Q: Which surface of UPF0178 protein SAMN05660462_01677, from Eubacteriales, does this 63-residue minibinder cover?
Target sequence: MRVLVDADACPVKEIIVEVCKDYNVEVIMFADTSHLINLECTVITLDKGCDSVDIAIANSCNKNDIVVTQDYGVASMVLGAGCYAINQNGLIYNKENIDRLMFERFLSQKSRRAGLKGSKHRKRTKENNNAFKSSFIKLLNIAKEQ
Starting binder sequence: MNKYSDEELKIIEKMFRAHHLQEKIYEEGEGTEEDRREFEELMRELKKTRAKGPIYAFLKYFQ

A model of the two together, with the target as the first chain:
Amino acid sequence: MRVLVDADACPVKEIIVEVCKDYNVEVIMFADTSHLINLECTVITLDKGCDSVDIAIANSCNKNDIVVTQDYGVASMVLGAGCYAINQNGLIYNKENIDRLMFERFLSQKSRRAGLKGSKHRKRTKENNNAFKSSFIKLLNIAKEQ
Amino acid sequence: MNKYSDEELKIIEKMFRAHHLQEKIYEEGEGTEEDRREFEELMRELKKTRAKGPIYAFLKYFQ
């Protein structure tokens, strides 16, 4: 079992590497060429292009791998491949919540609320990092039992 | 070694391209008229596309 990370704009890379070192679990970070990652893990660098990181993760994942991603499309595919998936805020994706998230996303294209009353964008806090770490550790324990 | 066939990879590329265009057009508000035409064409193609397994897990949201 490995951990595959969509490293572009991932704010928890250091947490992932630290926890996985303690668990003796391999981490593979996928990033485009616009970013350098200086952490003790495998880094696969892909050319900047539409969706190249997303496709690479979907094509690389194996059953029981853990995928860290913000992208609902990546989450959908890797769940379908028998992987676990989690976002940077500690939301563990499952069939029920991914259906809701995807429904809300595609529904927005038809409703277009114009953004006059956009939701508040919350700045990342220590609580977000702690929530991720707690959920990520739970997920690692679940994946290791398989 | 590729997990998916060349035909399957073409479907996957179309899905992620459509997914990216949806974000650009409707969430970021940055789509051009060309982006909108491409998105609509991809959606029409994906609606007619058949797939199973992990590909279908994502494809179903385009149909």

A: It covers a mostly helical patch. Target residues Ile55, Val74, Met77 and Met102 offer greasy surface, Gly80 and Ala81 a shallow spot, and Asn59, Asp51, Asp71, Asp99 and Arg105 polar or charged partners. The binder meets it with its N-terminal loop, helix 1 and helix 3. Everything said here about binding comes from computed structure models, not measurements. Each design is compared with the parent sequence, the best so far, and replaces it only if predicted to bind better.

Q: The first design combines p.Pro54Arg, p.Ile55Ser, p.Ala57Tyr and p.Tyr61Phe, all in helix 3. Pro54 packs against target Gly80 and Ala81, Ile55 grazes Met77, Ala57 grazes Ser76 and Gly80, and Tyr61 hydrogen-bonds Asp99 while packing on it, Met102 and Phe106. Real talk, is this set bad news for binding?

A: Yes, predicted binding suffers badly, and the model can't settle on a placement for the binder. One possible factor is that Phe61's side chain can't hydrogen-bond Asp99, but the four mutations aren't separated.

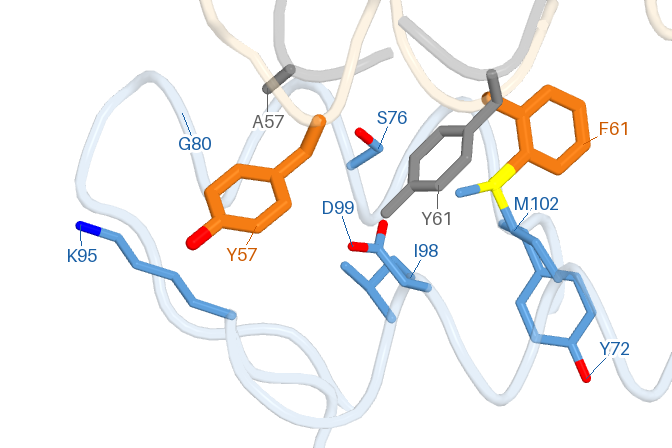
Close-up of p.Ala57Tyr and p.Tyr61Phe, with old side chains gray, new ones orange and target residues blue, including Ser76, Gly80, Asp99 and Met102. Here and below, any dashes link polar atoms that lie close in one sampled model; the text counts only contacts that most of the models share.

Q: Next come p.Tyr4His, p.Glu13Gln, p.Glu23Phe and p.Lys60Ala. Loop residue Tyr4 packs on target Asn59; in helix 1, Glu13 packs on Ile55 and Glu23 grazes Arg105; in helix 3, Lys60 forms a salt bridge with Asp99. Is binding to the target preserved, improved, or reduced?

A: Reduced, by a large predicted margin, with no reliable placement. Ala60 has no charge to pair with Asp99, which may contribute, though no single mutation can be blamed.

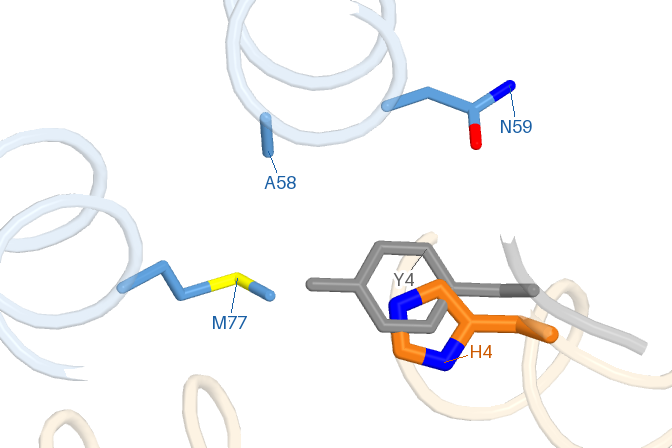
Close-up of p.Tyr4His laid onto the parent's pose, with target Ala58, Asn59 and Met77.

Q: Evaluate p.Gln22His alone. Gln22, in helix 1, packs on target Arg105 and Phe106. Better binder, worse binder, or equivalent?

A: Worse binder, and by far, in the predictions. The modelled interface is too uncertain to show what His22 touches, so the contacts don't explain the drop.

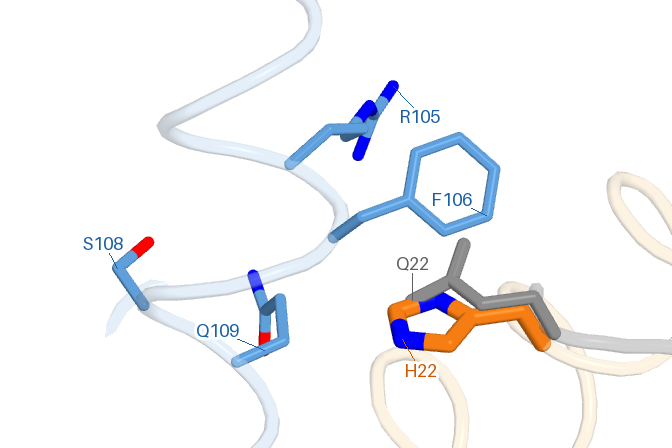
Close-up of p.Gln22His, with target Arg105, Phe106, Ser108 and Gln109.

Q: p.Ala57Phe puts a large ring in helix 3, where Ala57 only grazes target Ser76 and Gly80. Is this variant a stronger binder?

A: No, it's predicted to be a weaker one. Phe57 packs on Gly80 and Lys95, and elsewhere Tyr4 gains packing on Met77 while His20 packs on and hydrogen-bonds Asp51. More contacts don't bring better predicted binding here; the likely problem is bulk where a small side chain fits.

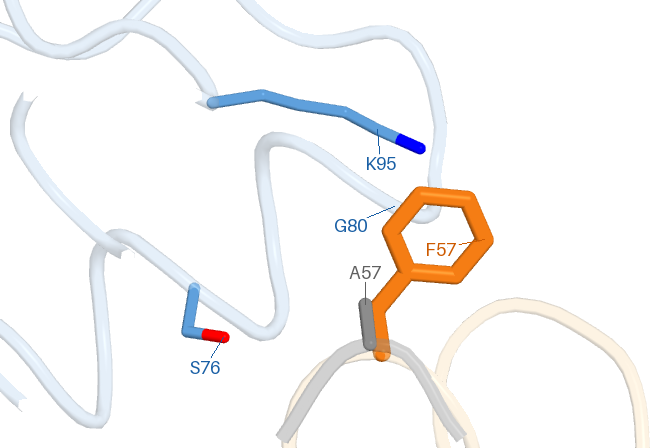
Close-up of p.Ala57Phe, with target Ser76, Gly80 and Lys95.

Q: Suppose p.Tyr61Gly were introduced into the binder, removing the side chain that hydrogen-bonds target Asp99 and packs on Asp99, Met102 and Phe106. What would happen to its binding?

A: It would probably weaken greatly, by prediction, and the binder loses its well-defined placement. Glycine has no side chain to replace the ring's packing, the likely reason.

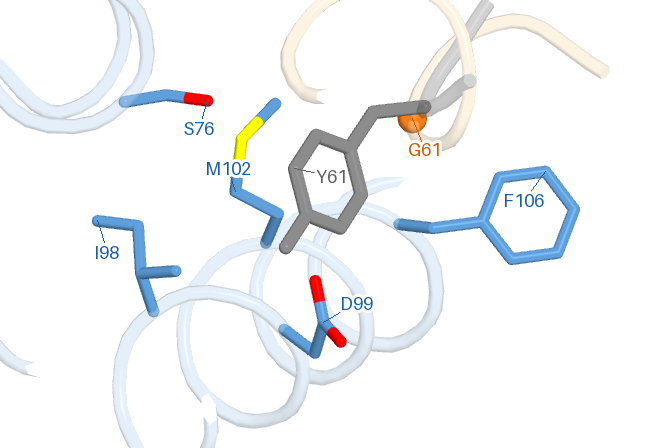
Close-up of p.Tyr61Gly, with target Ser76, Ile98, Asp99, Met102 and Phe106.

Q: The same tyrosine, with the same contacts, can become a positive charge near target Asp99. Quick q: does p.Tyr61Arg make the binder bind the target better?

A: No, it's predicted to bind far worse, again without a trustworthy pose. Arginine could suit an aspartate, but it lacks the aromatic ring, which seems to matter more here.

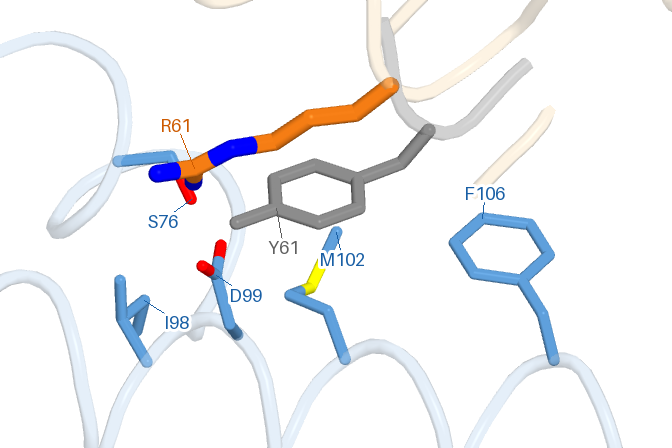
Close-up of p.Tyr61Arg laid onto the parent's pose, with target Asp99, Met102 and Phe106.

Q: Another design joins p.Leu9Glu and p.Glu23Met in helix 1, p.Phe39Tyr in helix 2 and p.Ala57Ser in helix 3. Leu9 grazes target Asn59, Glu23 grazes Arg105, Phe39 has no steady contact, and Ala57 grazes Ser76 and Gly80. Real talk, is it bad news for binding?

A: Yes, predicted binding falls far. Glu9 and Met23 still only graze their neighbours, while Tyr39 hydrogen-bonds Gln109 and Ser57's backbone bonds Ser76. Tyr4 gains packing on Met77, and His20 packs on and hydrogen-bonds Asp51. Against that, Asn2 and Lys3's backbone lose hydrogen bonds to Asn59, and Glu27 loses its salt bridge with Arg105. Those losses may outweigh the gains, but the mutation responsible is unclear.

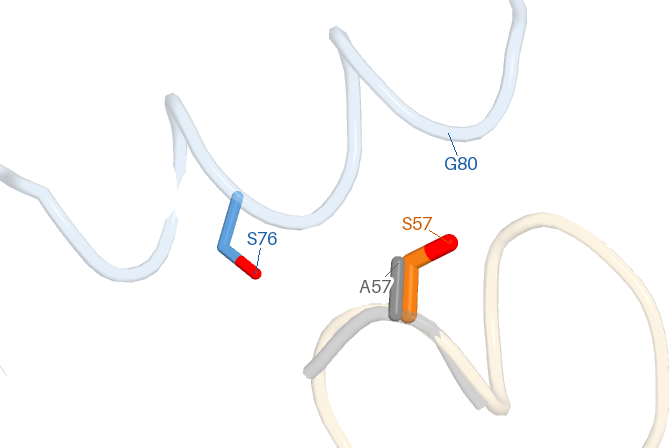
Close-up of p.Ala57Ser, with target Ser76 and Gly80.

Q: Now p.Lys3Glu, p.Leu9Ile, p.Arg17Lys and p.Pro54Trp. Loop residue Lys3 packs on target Asn59, bonds it through its backbone, and reaches Cys61's backbone with its side chain. Leu9 grazes Asn59, Arg17's backbone bonds Asp51, and Pro54 packs on Gly80 and Ala81. Is binding preserved, improved, or reduced?

A: Reduced, with a large predicted drop and no dependable interface. Tryptophan may be too big for the spot beside Gly80 and Ala81, but the other three changes could matter too.

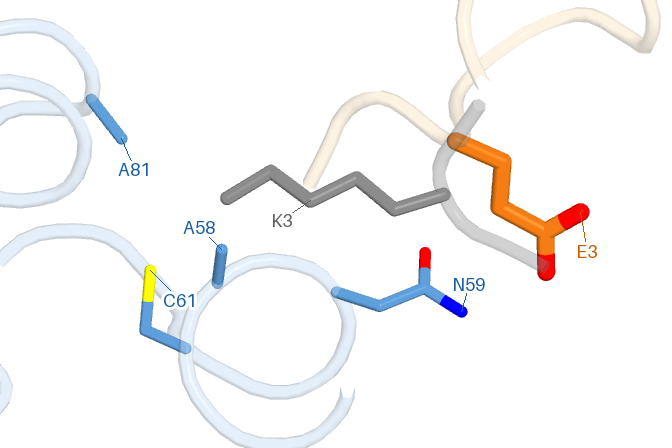
Close-up of p.Lys3Glu laid onto the parent's pose, with target Asn59 and Cys61.

Q: Evaluate p.Phe16Asp. Phe16, in helix 1, packs on target Asp51, Asp54, Ile55, Gly73, Val74 and Met77. Better binder, worse binder, or equivalent?

A: Worse binder, by a wide predicted margin, with its placement lost. A negative charge probably sits poorly near Asp51 and Asp54.

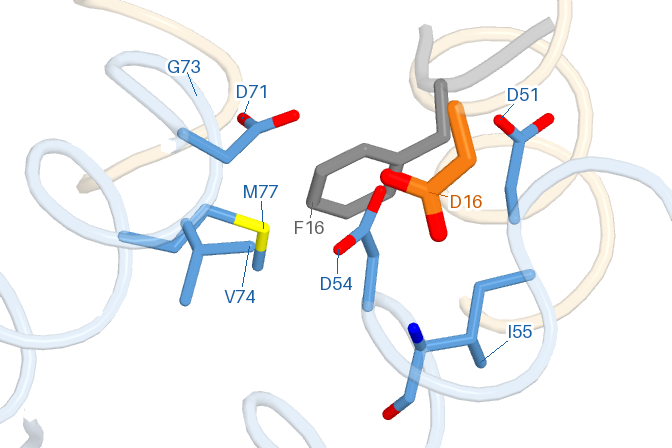
Close-up of p.Phe16Asp laid onto the parent's pose, with target Asp51, Asp54, Ile55, Val74 and Met77.

Q: p.Tyr61Ser keeps a hydroxyl but drops the ring that packs on target Asp99, Met102 and Phe106. Is the variant a stronger binder?

A: No, it's a much weaker binder in the predictions, and the pose is unsure. The small serine likely can't replace the tyrosine's packing.

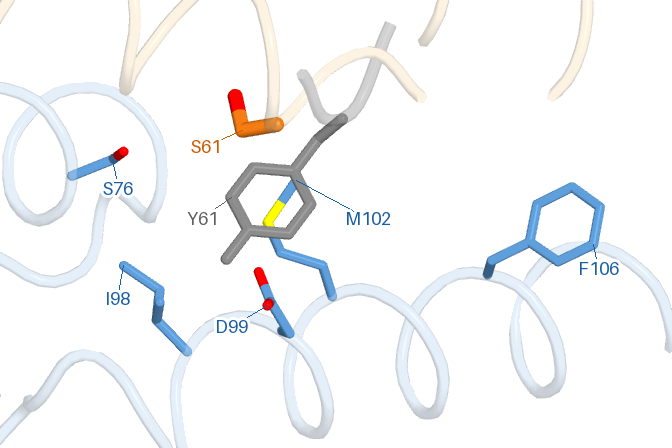
Close-up of p.Tyr61Ser, with target Ser76, Ile98, Asp99, Met102 and Phe106.

Q: Suppose p.Tyr4Glu, p.Glu27Leu, p.Phe39Met and p.Tyr61Pro were introduced together. Tyr4 packs on target Asn59, Glu27 in helix 1 forms a salt bridge with Arg105, Phe39 makes no steady contact, and Tyr61 holds Asp99 and packs on Met102 and Phe106. What would happen to binding?

A: It would probably weaken severely, by prediction, leaving the binder without a clear position. Leu27 can't pair with Arg105's charge, one plausible cost among four changes.

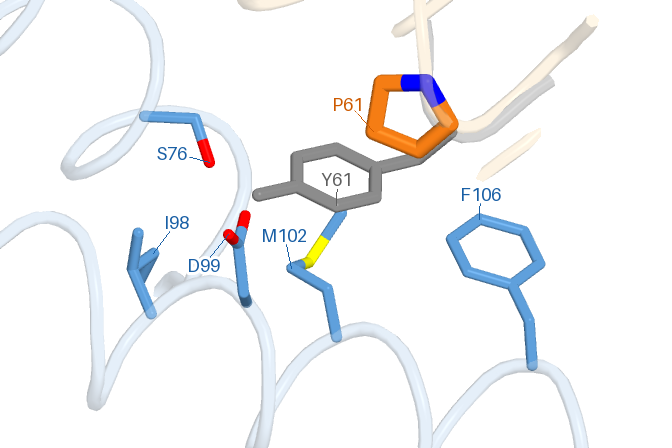
Close-up of p.Tyr61Pro laid onto the parent's pose, with target Asp99, Met102 and Phe106.

Q: p.Leu9Gln swaps a greasy helix 1 side chain that grazes target Asn59 for a polar one. Quick q: does it make the binder bind the target better?

A: Yes, predicted binding goes up, and Gln9 is carried into the new parent sequence. Gln9 hydrogen-bonds Asn59, while Asn2 and Lys3's backbone give up theirs to that residue. A polar amide probably suits polar Asn59 better than leucine does.

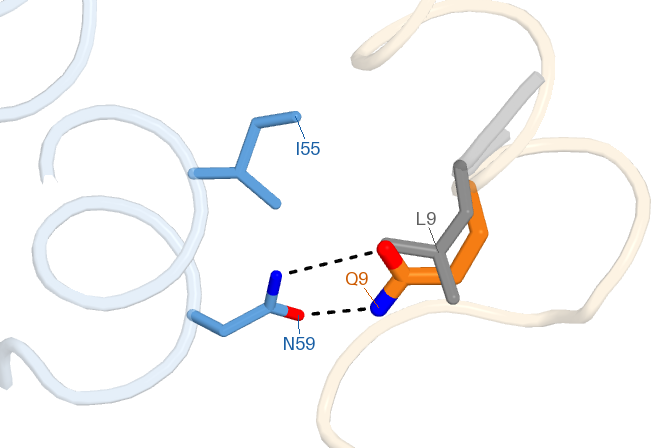
Close-up of p.Leu9Gln, with target Ile55 and Asn59.

Q: From that parent, a design takes p.Gln9Leu, p.Arg17Leu, p.His20Lys and p.Phe58Pro. Gln9 bonds target Asn59, Arg17's backbone bonds Asp51, His20 packs on Asp51, and Phe58 in helix 3 packs on Gly73, Ser76, Met77 and Met102. Real talk, is this bad news for binding?

A: Yes, predicted binding suffers heavily, and no firm pose remains. Proline lacks phenylalanine's aromatic ring, a likely handicap, though the group hides each mutation's share.

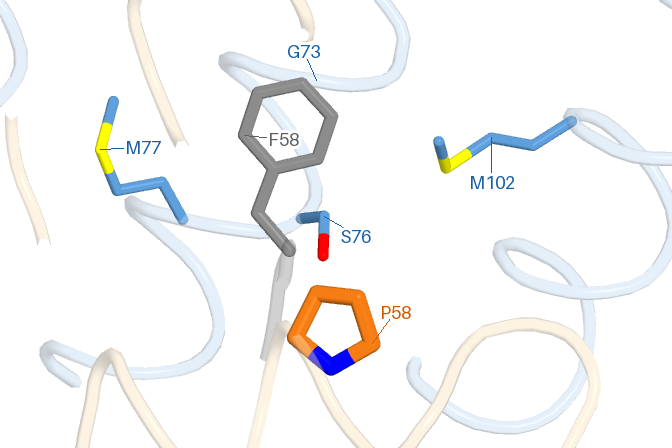
Close-up of p.Phe58Pro, with target Gly73, Ser76, Met77 and Met102.

Q: Another design has p.Gln9Met, p.Glu13Arg, p.Phe58Leu and p.Tyr61Phe. Gln9 bonds target Asn59, Glu13 packs on Ile55, Phe58 packs on Gly73, Ser76, Met77 and Met102, and Tyr61 bonds Asp99 and packs on it, Ile98 and Met102. Is binding preserved, improved, or reduced?

A: Reduced, far below the parent in the predictions, with the interface unresolved. Leu58 stays greasy but loses the aromatic ring, which may hurt; the other three changes cloud the picture.

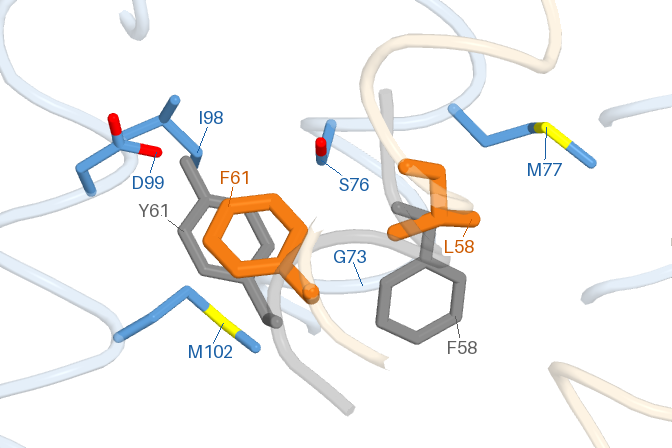
Close-up of p.Tyr61Phe and p.Phe58Leu, with target Gly73, Met77, Asp99 and Met102.

Q: Evaluate p.Pro54Met, p.Ala57Leu, p.Phe58Tyr and p.Tyr61Trp, all in helix 3. Pro54 packs on target Gly80 and Ala81, Ala57 grazes Ser76 and Gly80, Phe58 packs around Met77 and Met102, and Tyr61 bonds Asp99. Better binder, worse binder, or equivalent?

A: Worse binder, by a large predicted step, and its position is uncertain. Leu57 may be too bulky, but four changes at once prevent a firm assignment.

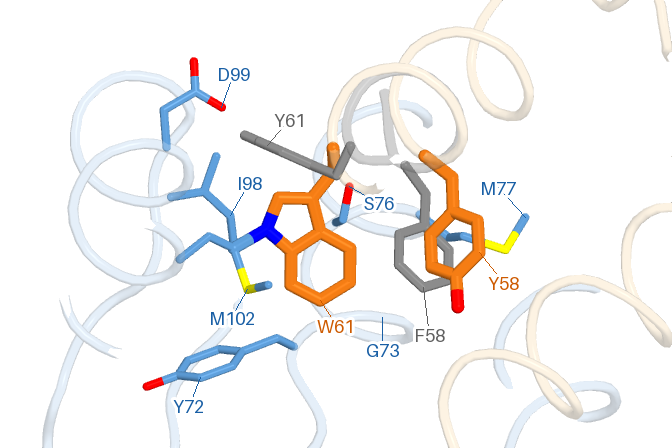
Close-up of p.Tyr61Trp and p.Phe58Tyr, with target Gly73, Met77, Asp99 and Met102.

Q: Next, p.Glu27Lys, p.Glu28Asp, p.Pro54Ile and p.Phe58Met. Glu27 forms a salt bridge with target Arg105, Glu28 has no steady contact, Pro54 packs on Gly80 and Ala81, and Phe58 packs around Met77 and Met102. Is this variant a stronger binder?

A: No, it's predicted to be much weaker, with no convincing pose. Lys27 would put positive charge near positive Arg105, a probable but unisolated penalty.

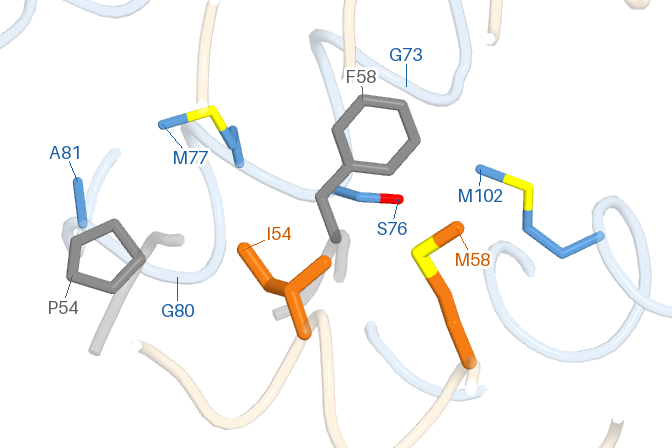
Close-up of p.Pro54Ile and p.Phe58Met laid onto the parent's pose, with target Met77, Gly80, Ala81 and Met102.

Q: Suppose p.Gln9Leu, p.Gln22His, p.Glu28Arg and p.Ala57Ser were introduced. Gln9 bonds target Asn59, Gln22 packs on Gln109, Glu28 has no steady contact, and Ala57 grazes Ser76 and Gly80. What would happen to binding?

A: Probably little change at all, by prediction, so the parent stays. Leu9 only grazes Ile55 and Asn59, His22 packs on Phe106, Arg28 finds no steady partner, and Ser57 grazes the same residues as alanine. His19 loses packing on Gly73. The lost Gln9 bond may be offset elsewhere, but the contacts don't show how.

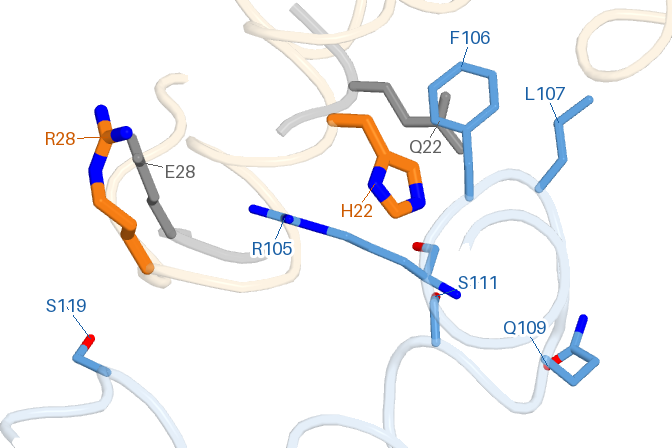
Close-up of p.Gln22His and p.Glu28Arg, with target Arg105, Phe106 and Gln109.

Q: A further design combines p.His19Gln, p.Gln22His, p.Phe39Tyr and p.Ala57Ser. In helix 1, His19 bonds target Asp71 and Arg105 and packs on Gly73, and Gln22 packs on Gln109. Phe39 has no steady contact, and Ala57 grazes Ser76 and Gly80. Quick q: does the set make the binder bind the target better?

A: Yes, predicted binding goes up, and all four mutations join the parent sequence. Gln19 keeps the bonds to Asp71 and Arg105 and adds one to Gly73's backbone. His22 packs on Arg105 and Gln109 and hydrogen-bonds Gln109, while Glu23 gains a salt bridge with Arg105. Tyr39 and Ser57 change little. Arg17's backbone bond to Asp51 and Tyr61's packing on Ile98 disappear. The added polar contacts probably help, though the gain belongs to the set.

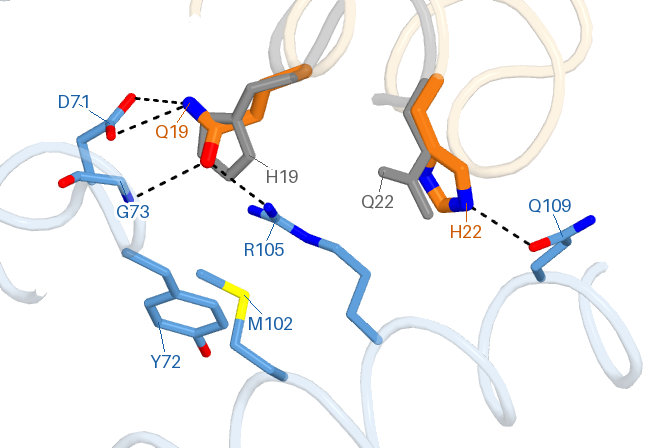
Close-up of p.His19Gln and p.Gln22His, with target Asp71, Gly73, Arg105 and Gln109.

Q: From there, p.Tyr4Phe, p.Met15Gln, p.Glu23Asp and p.Glu27Asp. Tyr4 packs on target Asn59, Met15 in helix 1 grazes Met77, and Glu23 and Glu27 both form salt bridges with Arg105, with Glu23 also near like-charged Asp71. Real talk, is this bad news for binding?

A: Yes, predicted binding drops far, and the modelled pose is no longer dependable. Aspartate keeps the charge but is shorter, so it may reach Arg105 less well; the four changes remain entangled.

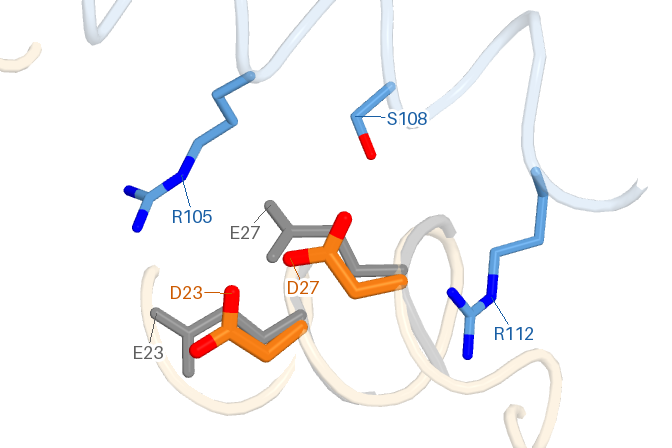
Close-up of p.Glu27Asp and p.Glu23Asp laid onto the parent's pose, with target Arg105, Ser108 and Arg112.

Q: Which design stands as the overall best, and what does this target want from a binder?

A: The best is the parent carrying Gln9, Gln19, His22, Tyr39 and Ser57, predicted to bind far more strongly than the starting design.
Final binder sequence: MNKYSDEEQKIIEKMFRAQHLHEKIYEEGEGTEEDRREYEELMRELKKTRAKGPIYSFLKYFQ

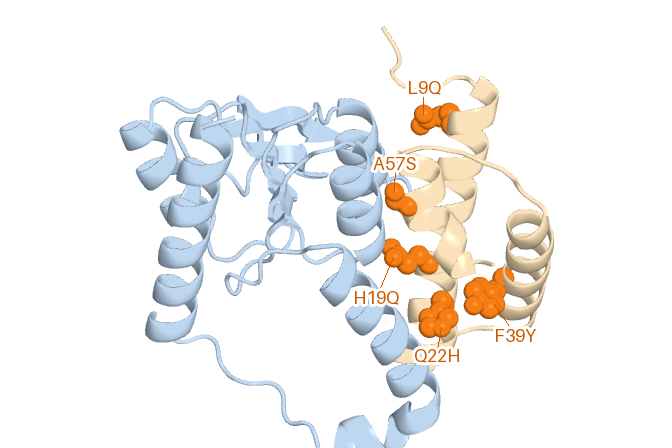
The whole final complex, with the target pale blue, the binder pale orange and the side chains that differ from the start as orange spheres.

The predictions favor keeping Tyr61, whose ring packs on Met102 and which hydrogen-bonds Asp99: glycine, arginine and serine each fail there alone. Phenylalanine, tryptophan and proline fail only in groups, so their own cost is unknown. Phe16 should stay greasy, and an acid there is a poor bet. Phe58 looks best left aromatic and Pro54 unchanged, though both were tested only in groups.

Position 57 favors a small residue: phenylalanine weakens predicted binding, while serine appears in designs that fare well and one that doesn't. At position 9, glutamine beats leucine when tested alone, yet leucine returns without a net loss in one group. Polar residues at 19 and 22 can serve Asp71, Gly73, Arg105 and Gln109, but His22 depends on its surroundings, since it fails alone in the starting design. Glutamates at 23 and 27 suit Arg105, and Lys3 and Tyr4 suit the area around Asn59, with less certainty because their replacements always came in company.